Engineer: What surface of the target does this binder cover? The target is a Type I restriction enzyme R protein N-terminal domain-containing protein from Cyanophyceae, possibly one domain of it, and the design is a 92-residue minibinder.

Target sequence: MQARNLEDVDFPDFVALDKDRQVILIAEVQGFPFDFKTKRAKENAISQLSDYLQAAKTLIPFAMLVDVEKIMIFKWDGKHLSEPILCLNTPDVLSHYEPEFSNKKIYNLYFRGLTEAWLRDLAYHWKLEIPPFTKKMANIGLLQLLEDGTTQAY

Starting design: SLEERKKKEYLELLVVSVKYARENKLSYRRTVKGLAAVAVSIVDELSYEGAKEVLIEFAENNEEFLEDIIDALRLIEEDDLADELEEYFAGR

Computed backbone of the complex, before any changes:
């Protein structure tokens, strides 16, 4: 029998932390079987990110929503979540960490791990000298916060 | 028909989703969020009655997730469907 915990805090799938361990980005990933199918499902996920950012005790400047097709990055100003400030094709990023990305179902927990692998590579270069889209991540100001940081899953 | 094919596909997706949740010991909250993502697609791609039929059939065969799917519907503001499920299963 699974215990019901109605008072659990709504946690994102993972967060990114800067070098001082401050949360700088929250992320939601939608892998199989929870991948979104419609525009409404995507809008609902964005609304849930906004609700989390509004409820957070600190200002978290970035949010990210990931499905098997798109990585969307948003800016939070303390009141409103922006339109996406960067939109990348997920296979163009995550195929560097899972070469069979486009050829198999990616289950949600593994998908989270792949997305973290990319952000950690940007942070401390565990795999690639220049991880995918480093320049674009620098252009939006996110790379600078990620440097020497890490991620934390919930 | 196209709608009957979609109903079968979404029913299978719900079943796979709760199997995944059980196998990976997802918390209640994460299970509800996952089911909500599937439920939005069901509501968007099926008629109201078709969505209701899929959800009732799912819950009849997966009763341990009845509260989860009801909460998922309320999370996406489909309160009419949530009420119908509650009424359907309260009468049993």
């Amino acid at each position: 029998m699974q215990a019901r915990n109605l008072e659990d805090v709504d946690f994102p799938d993972f967060v990114a932390l800067d070098k001082d361990r401050q949360v700088i980005l929250i992320a939601e990933v939608q892998g199989f079987p929870f991948d979104f199918k419609t525009k409404r499902a995507k809008e609902n996920a964005i609304s849930q990110l906004s609700d989390y950012l509004q409820a957070a005790k600190t200002l978290i400047p970035f949010a990210m929503l990931v499905d098997v097709e798109k990585i969307m990055i948003f800016k939070w100003d303390g009141k409103h979540l922006s339109e996406p400030i960067l939109c990348l094709n997920t296979p163009d990023v995550l195929s560097h960490y899972e070469p069979e990305f486009s050829n198999k179902k990616i289950y949600n927990l593994y998908f989270r791990g792949l997305t973290e692998a990319w952000l950690r590579d940007l942070a401390y270069h565990w795999k690639l000298e220049i991880p995918p889209f480093t320049k674009k991540m620098a252009n939006i100001g996110l790379l600078q916060l990620l440097e020497d940081g890490t991620t934390q899953a919930y | 028909s196209l709608e009957e094919r979609k109903k079968k596909e979404y029913l299978e997706l719900l079943v796979v989703s709760v199997k995944y949740a059980r196998e990976n010991k997802l918390s209640y909250r994460r299970t509800v969020k996952g089911l909500a993502a599937v439920a939005v697609s069901i509501v968007d791609e099926l008629s109201y009655e078709g969505a209701k039929e899929v959800l009732i059939e799912f819950a009849e065969n997966n009763e341990e997730f009845l509260e989860d799917i009801i909460d998922a519907l309320r999370l996406i503001e489909e309160d009419d469907l949530a009420d119908e499920l509650e009424e359907y299963f309260a009468g049993r």

Analyst: The binder's first helix lies against target loop residues F32, P33 and F34 and reaches Y107 to L109. Its second helix spans the target's acidic D10, D13 and E28 and continues to K37, T38 and R40. The structures and binding effects here are all computed, so experiments might show otherwise.

Engineer: Round one makes two binder replacements, Y to I at position 20 and S to A at position 41. What happens?

Analyst: Binder Y20 rests against target P33, F34, Y107 and N108 and hydrogen bonds to the L109 backbone, while binder S41 touches target K37. Predicted affinity falls, and no reliable bound arrangement emerges. Isoleucine lacks tyrosine's ring and hydroxyl, a plausible cause, but the replacements cannot be separated here.

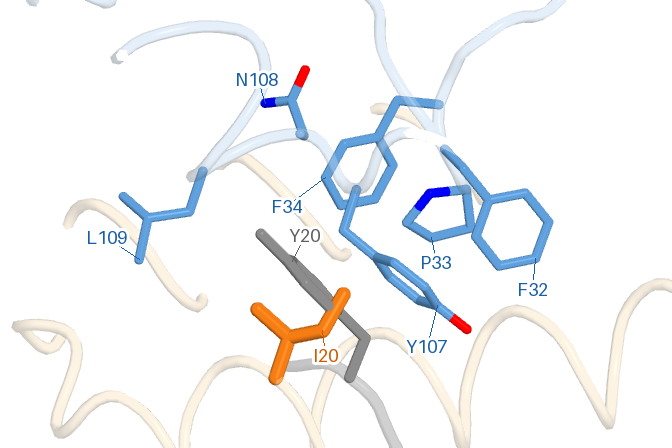
Y to I at binder position 20, with the old side chain gray, the new one orange, and target F32, P33, F34 and Y107 to L109 blue. Here and below, any dashes link polar atoms that lie close in one sampled model; only those that persist from model to model count as bonds in the text.

Engineer: What about S to T at position 17 with D to E at position 44?

Analyst: Binder S17 sits against target P33 and F34. Binder D44 hydrogen bonds to target T38 and forms a salt bridge with R40. The pair is disfavored by the calculation, and its contacts are uncertain. Both replacements keep their chemistry while adding a carbon, so either site may be sensitive to size.

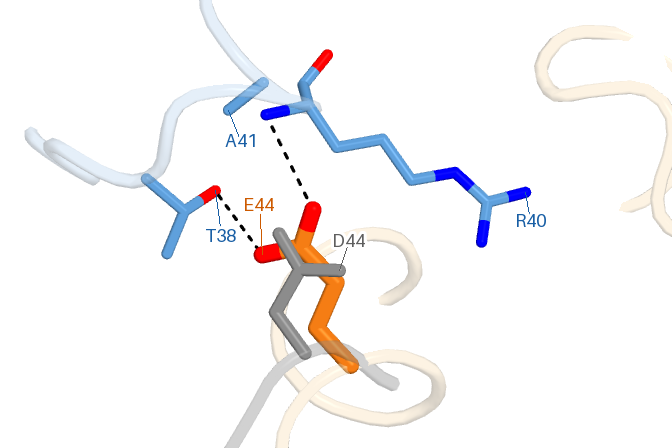
D to E at binder position 44, beside target T38, R40 and A41.

Engineer: And L to V at position 13 with Y to E at position 20?

Analyst: Binder L13 leans on target F32, and binder Y20 bridges the target loops carrying F34 and Y107. This is a poorer predicted binder, with no dependable placement. Glutamate would put a charge against a largely nonpolar patch, though valine may also contribute.

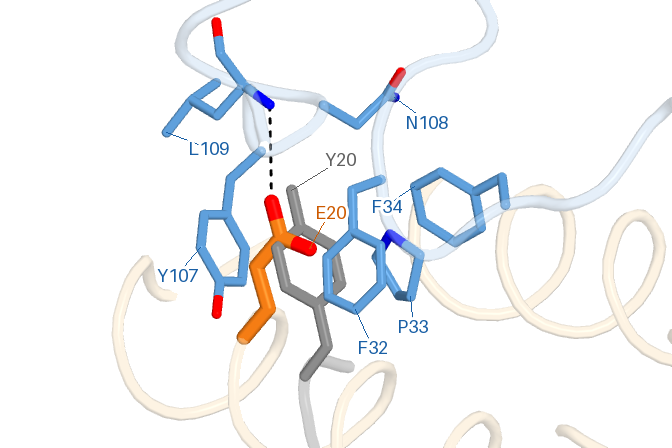
Y to E at binder position 20, with target F32 to F34 and Y107 to L109.

Engineer: Round four is S to Y at position 17 alone. How does it fare?

Analyst: The serine lies against the rings of target P33 and F34. Replacing it brings a predicted loss. The new contacts are unresolved, but a space that suits serine probably cannot hold tyrosine.

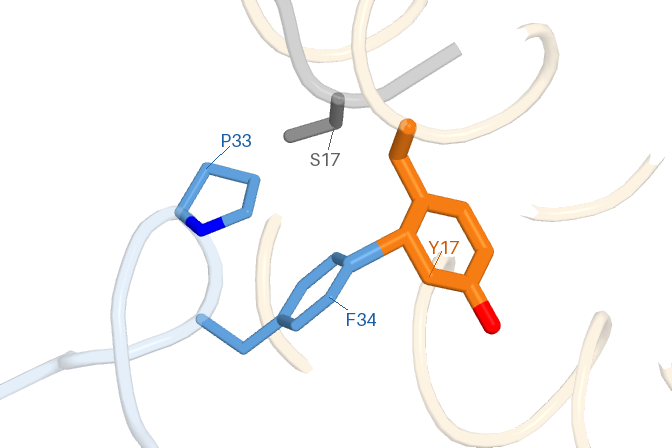
S to Y at binder position 17, next to target P33 and F34.

Engineer: What comes of K to L at position 33 with E to M at position 67?

Analyst: Binder K33 forms a salt bridge with target E28, whereas binder E67, in the fourth helix, only grazes target R4. Predicted affinity is lower, and the binding geometry is unclear. Losing the positive partner for the target's acidic patch seems the likelier cause, although neither replacement is isolated.

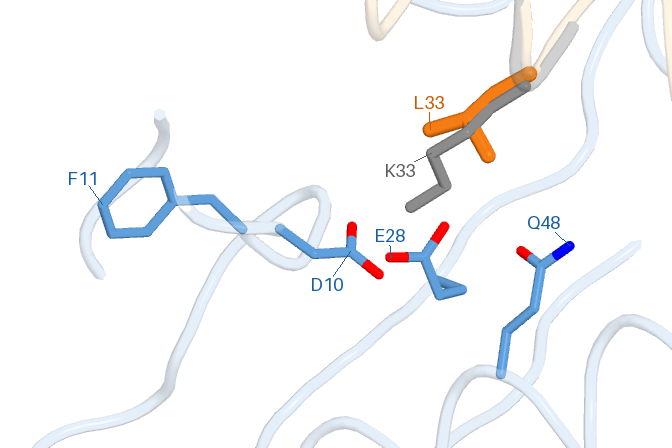
K to L at binder position 33, overlaid on the earlier design's pose, with target D10, F11, E28 and Q48.

Engineer: How about L to E at position 13?

Analyst: The leucine makes a hydrophobic contact with target F32. Predicted affinity is essentially unchanged, so the starting sequence remains the working design. Glutamate just brushes target K37, and binder E45 loses contact with target T38. The leucine appears dispensable, perhaps because a flexible charged side chain can turn toward solvent and the nearby lysine.

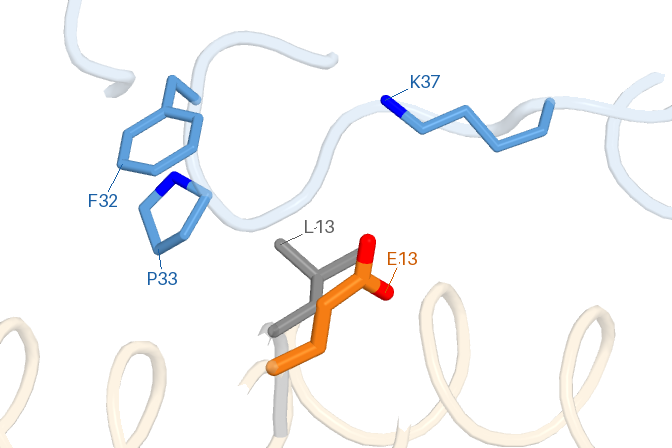
L to E at binder position 13, near target F32, P33 and K37.

Engineer: Round seven is A to D at position 37. What is the result?

Analyst: This second-helix alanine lightly touches target Q30, F34 and A41. The calculation disfavors aspartate and gives no trustworthy structure for the complex. A likely cost is stripping water from a carboxylate beside target F34 without a positive partner.

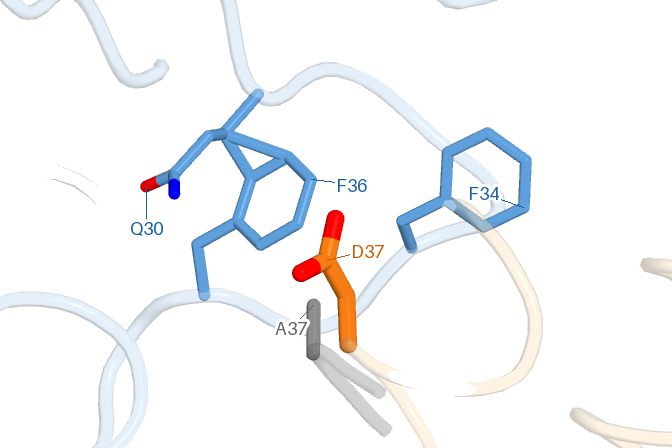
A to D at binder position 37, with target Q30, F34 and F36.

Engineer: What does Y to A at position 20 do?

Analyst: The tyrosine packs between two target loops and bonds to the backbone of target L109. With alanine, predicted affinity falls, and the binder has no well-defined position. This replacement stands alone, so it points to the tyrosine itself, though it cannot distinguish the ring's contribution from the hydroxyl's.

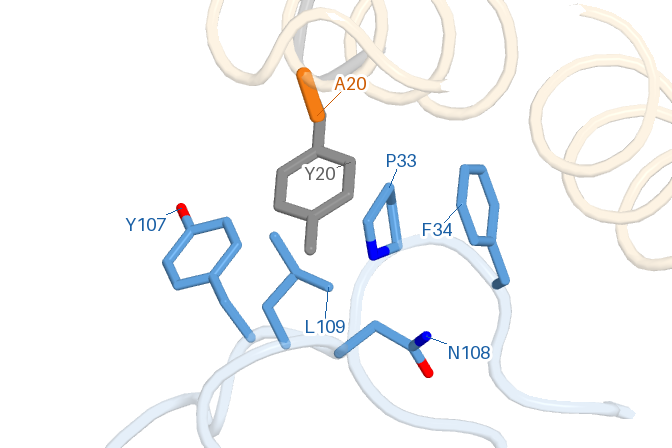
Y to A at binder position 20, overlaid on the earlier design's pose, with target P33, F34 and Y107 to L109.

Engineer: And L to F at position 13?

Analyst: Here the leucine's partner is again target F32. The outcome is a predicted loss, with no clear pose to inspect. Since glutamate is tolerated, the trouble is probably the bulky, rigid ring more than the missing leucine.

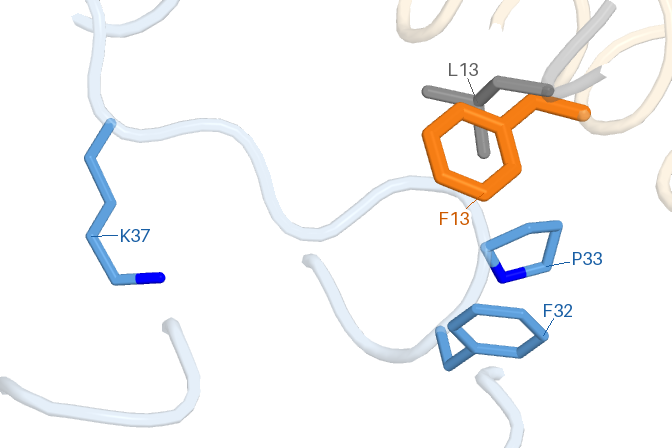
L to F at binder position 13, beside target F32, P33 and K37.

Engineer: Round ten combines Y to D at position 10 with L to F at position 13. How does that compare?

Analyst: Binder Y10 makes only glancing contact with target K37, while binder L13 meets target F32. Predicted affinity is lower than the working design's, and the placement is doubtful. Aspartate could in principle attract the lysine, but it evidently does not offset the phenylalanine.

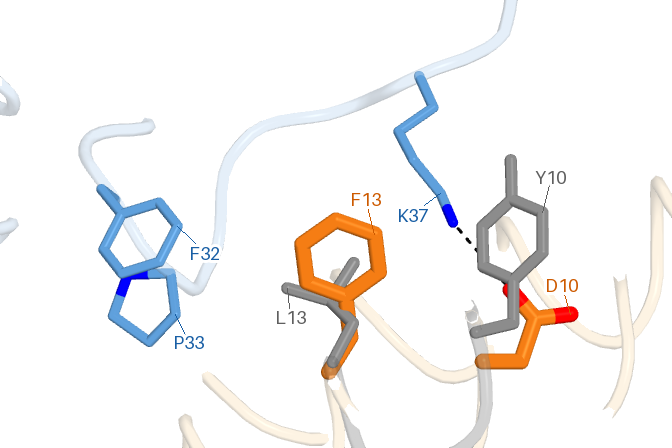
Y to D at binder position 10 and L to F at position 13, with target F32, P33 and K37.

Engineer: What about A to T at position 37 with L to I at position 75?

Analyst: Both old residues are marginal contacts, binder A37 with target Q30, F34 and A41, and binder L75, in the fourth helix, with target N44 and Q48. Together the replacements give a predicted gain, and both enter the working design. Binder T37 now packs against target F36, and binder I75 against target L6 and V9. Binder V32 also reaches target V9, while binder R29 stops packing against target D10. The branched, uncharged side chains probably fill nonpolar space better, without the charge that aspartate brings to position 37. Neither can take the credit alone.

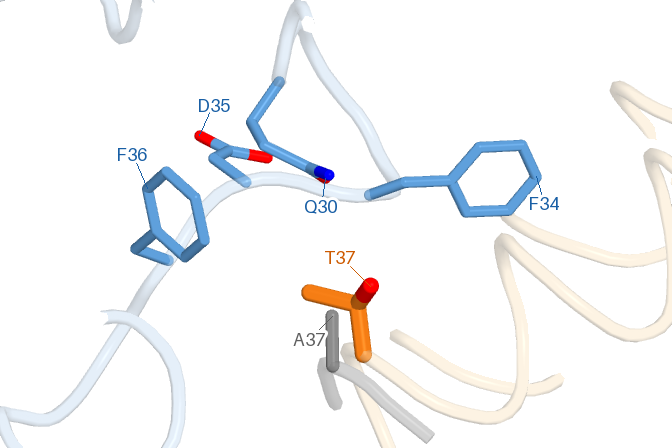
A to T at binder position 37, with target Q30, F34, D35 and F36.

Engineer: On that background, what does S to K at position 17 do?

Analyst: The serine still sits against target P33 and F34. Predicted affinity falls sharply, leaving no credible bound pose. Lysine is long and charged, and together with the tyrosine result this suggests a cramped site against nonpolar rings.

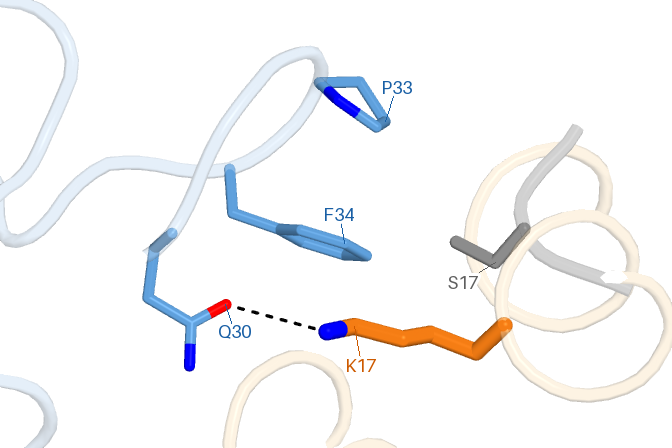
S to K at binder position 17, near target Q30, P33 and F34.

Engineer: Round thirteen is S to N at position 41. What happens?

Analyst: This second-helix serine touches target K37. The variant is a far better predicted binder and becomes the working design. Binder N41 hydrogen bonds to the backbone of target D35 and K37 and nestles against F36 and K37. Binder T37 gains contact with target D35, and binder V38 with target F34, although binder R30 loses its salt bridge and backbone hydrogen bond to target D13. Asparagine's amide probably reaches backbone groups that serine cannot, seating the helix against the loop.

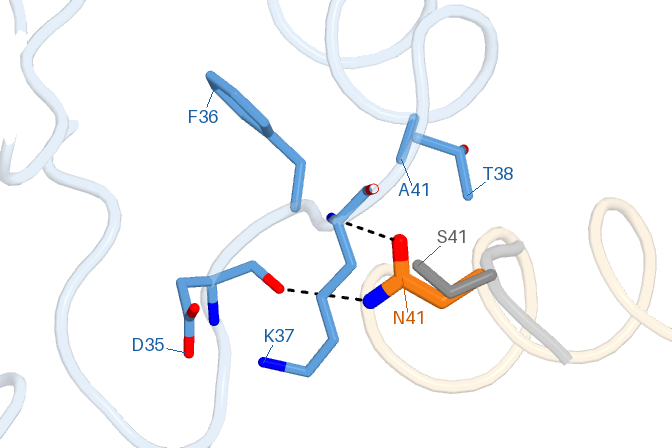
S to N at binder position 41, with target D35 to T38 and A41.

Engineer: And Y to T at position 20?

Analyst: Binder Y20 still contacts target P33, F34, Y107 and N108 and bonds to the L109 backbone. The predicted loss is large, and the new contacts cannot be assigned. Threonine has a hydroxyl but is presumably too short to span the loops. Like isoleucine, glutamate and alanine, it also lacks the ring.

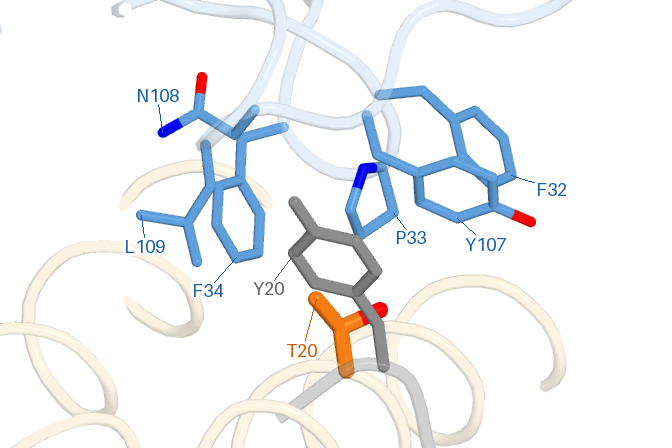
Y to T at binder position 20, with target F32 to F34 and Y107 to L109.

Engineer: How does I to H at position 76 fare?

Analyst: The isoleucine, in the fourth helix, scarcely reaches target R40 and N44. Predicted affinity rises, and the replacement is kept. Binder H76 lies against target N44 and hydrogen bonds to it. Binder D44 regains the salt bridge to target R40 seen in the starting design, while binder T37 loses its contact with target D35. A polar ring likely suits the target's amide better than a hydrocarbon does.

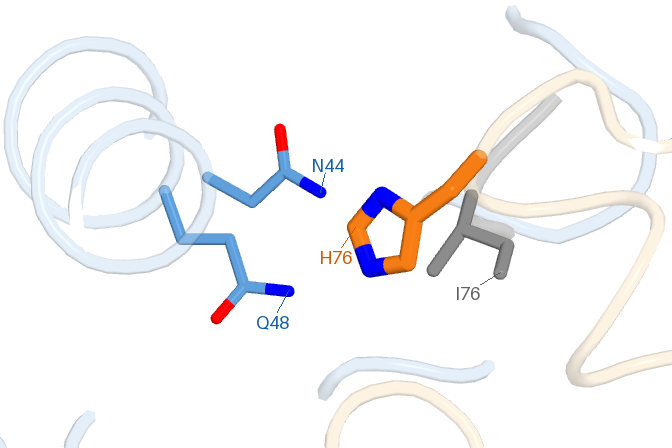
I to H at binder position 76, beside target N44 and Q48.

Engineer: Which design is best overall?

Analyst: The one carrying A to T at position 37, S to N at position 41, L to I at position 75 and I to H at position 76. Its predicted affinity is far higher than the starting design's, and its interface is modelled with confidence. Binder I75 is not among the main contacts in this structure, so its lasting role is uncertain.

Final design: SLEERKKKEYLELLVVSVKYARENKLSYRRTVKGLATVAVNIVDELSYEGAKEVLIEFAENNEEFLEDIIDALRIHEEDDLADELEEYFAGR

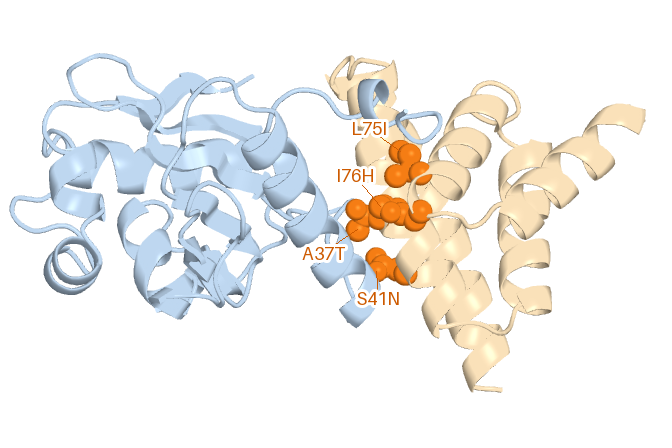
The whole final complex, with the target pale blue, the binder pale orange, and side chains that differ from the start as orange spheres.

Engineer: So what does this target want from a binder?

Analyst: On the binder's first helix, the predictions favor tyrosine at position 20, bridging two target loops, and a small serine at 17 against target P33 and F34. On the second helix, they strongly favor asparagine at 41, bonding to the backbone of target D35 and K37. Histidine at 76 adds a polar partner for target N44. Threonine at 37 and isoleucine at 75 are supported only as a pair.

The favored design also keeps binder K33 against target D13 and E28, and binder D44 and E78 against target R40, though no round isolates those charges. The predictions argue against removing the ring at binder position 20, placing long or bulky residues at 17, or introducing aspartate at 37 or phenylalanine at 13.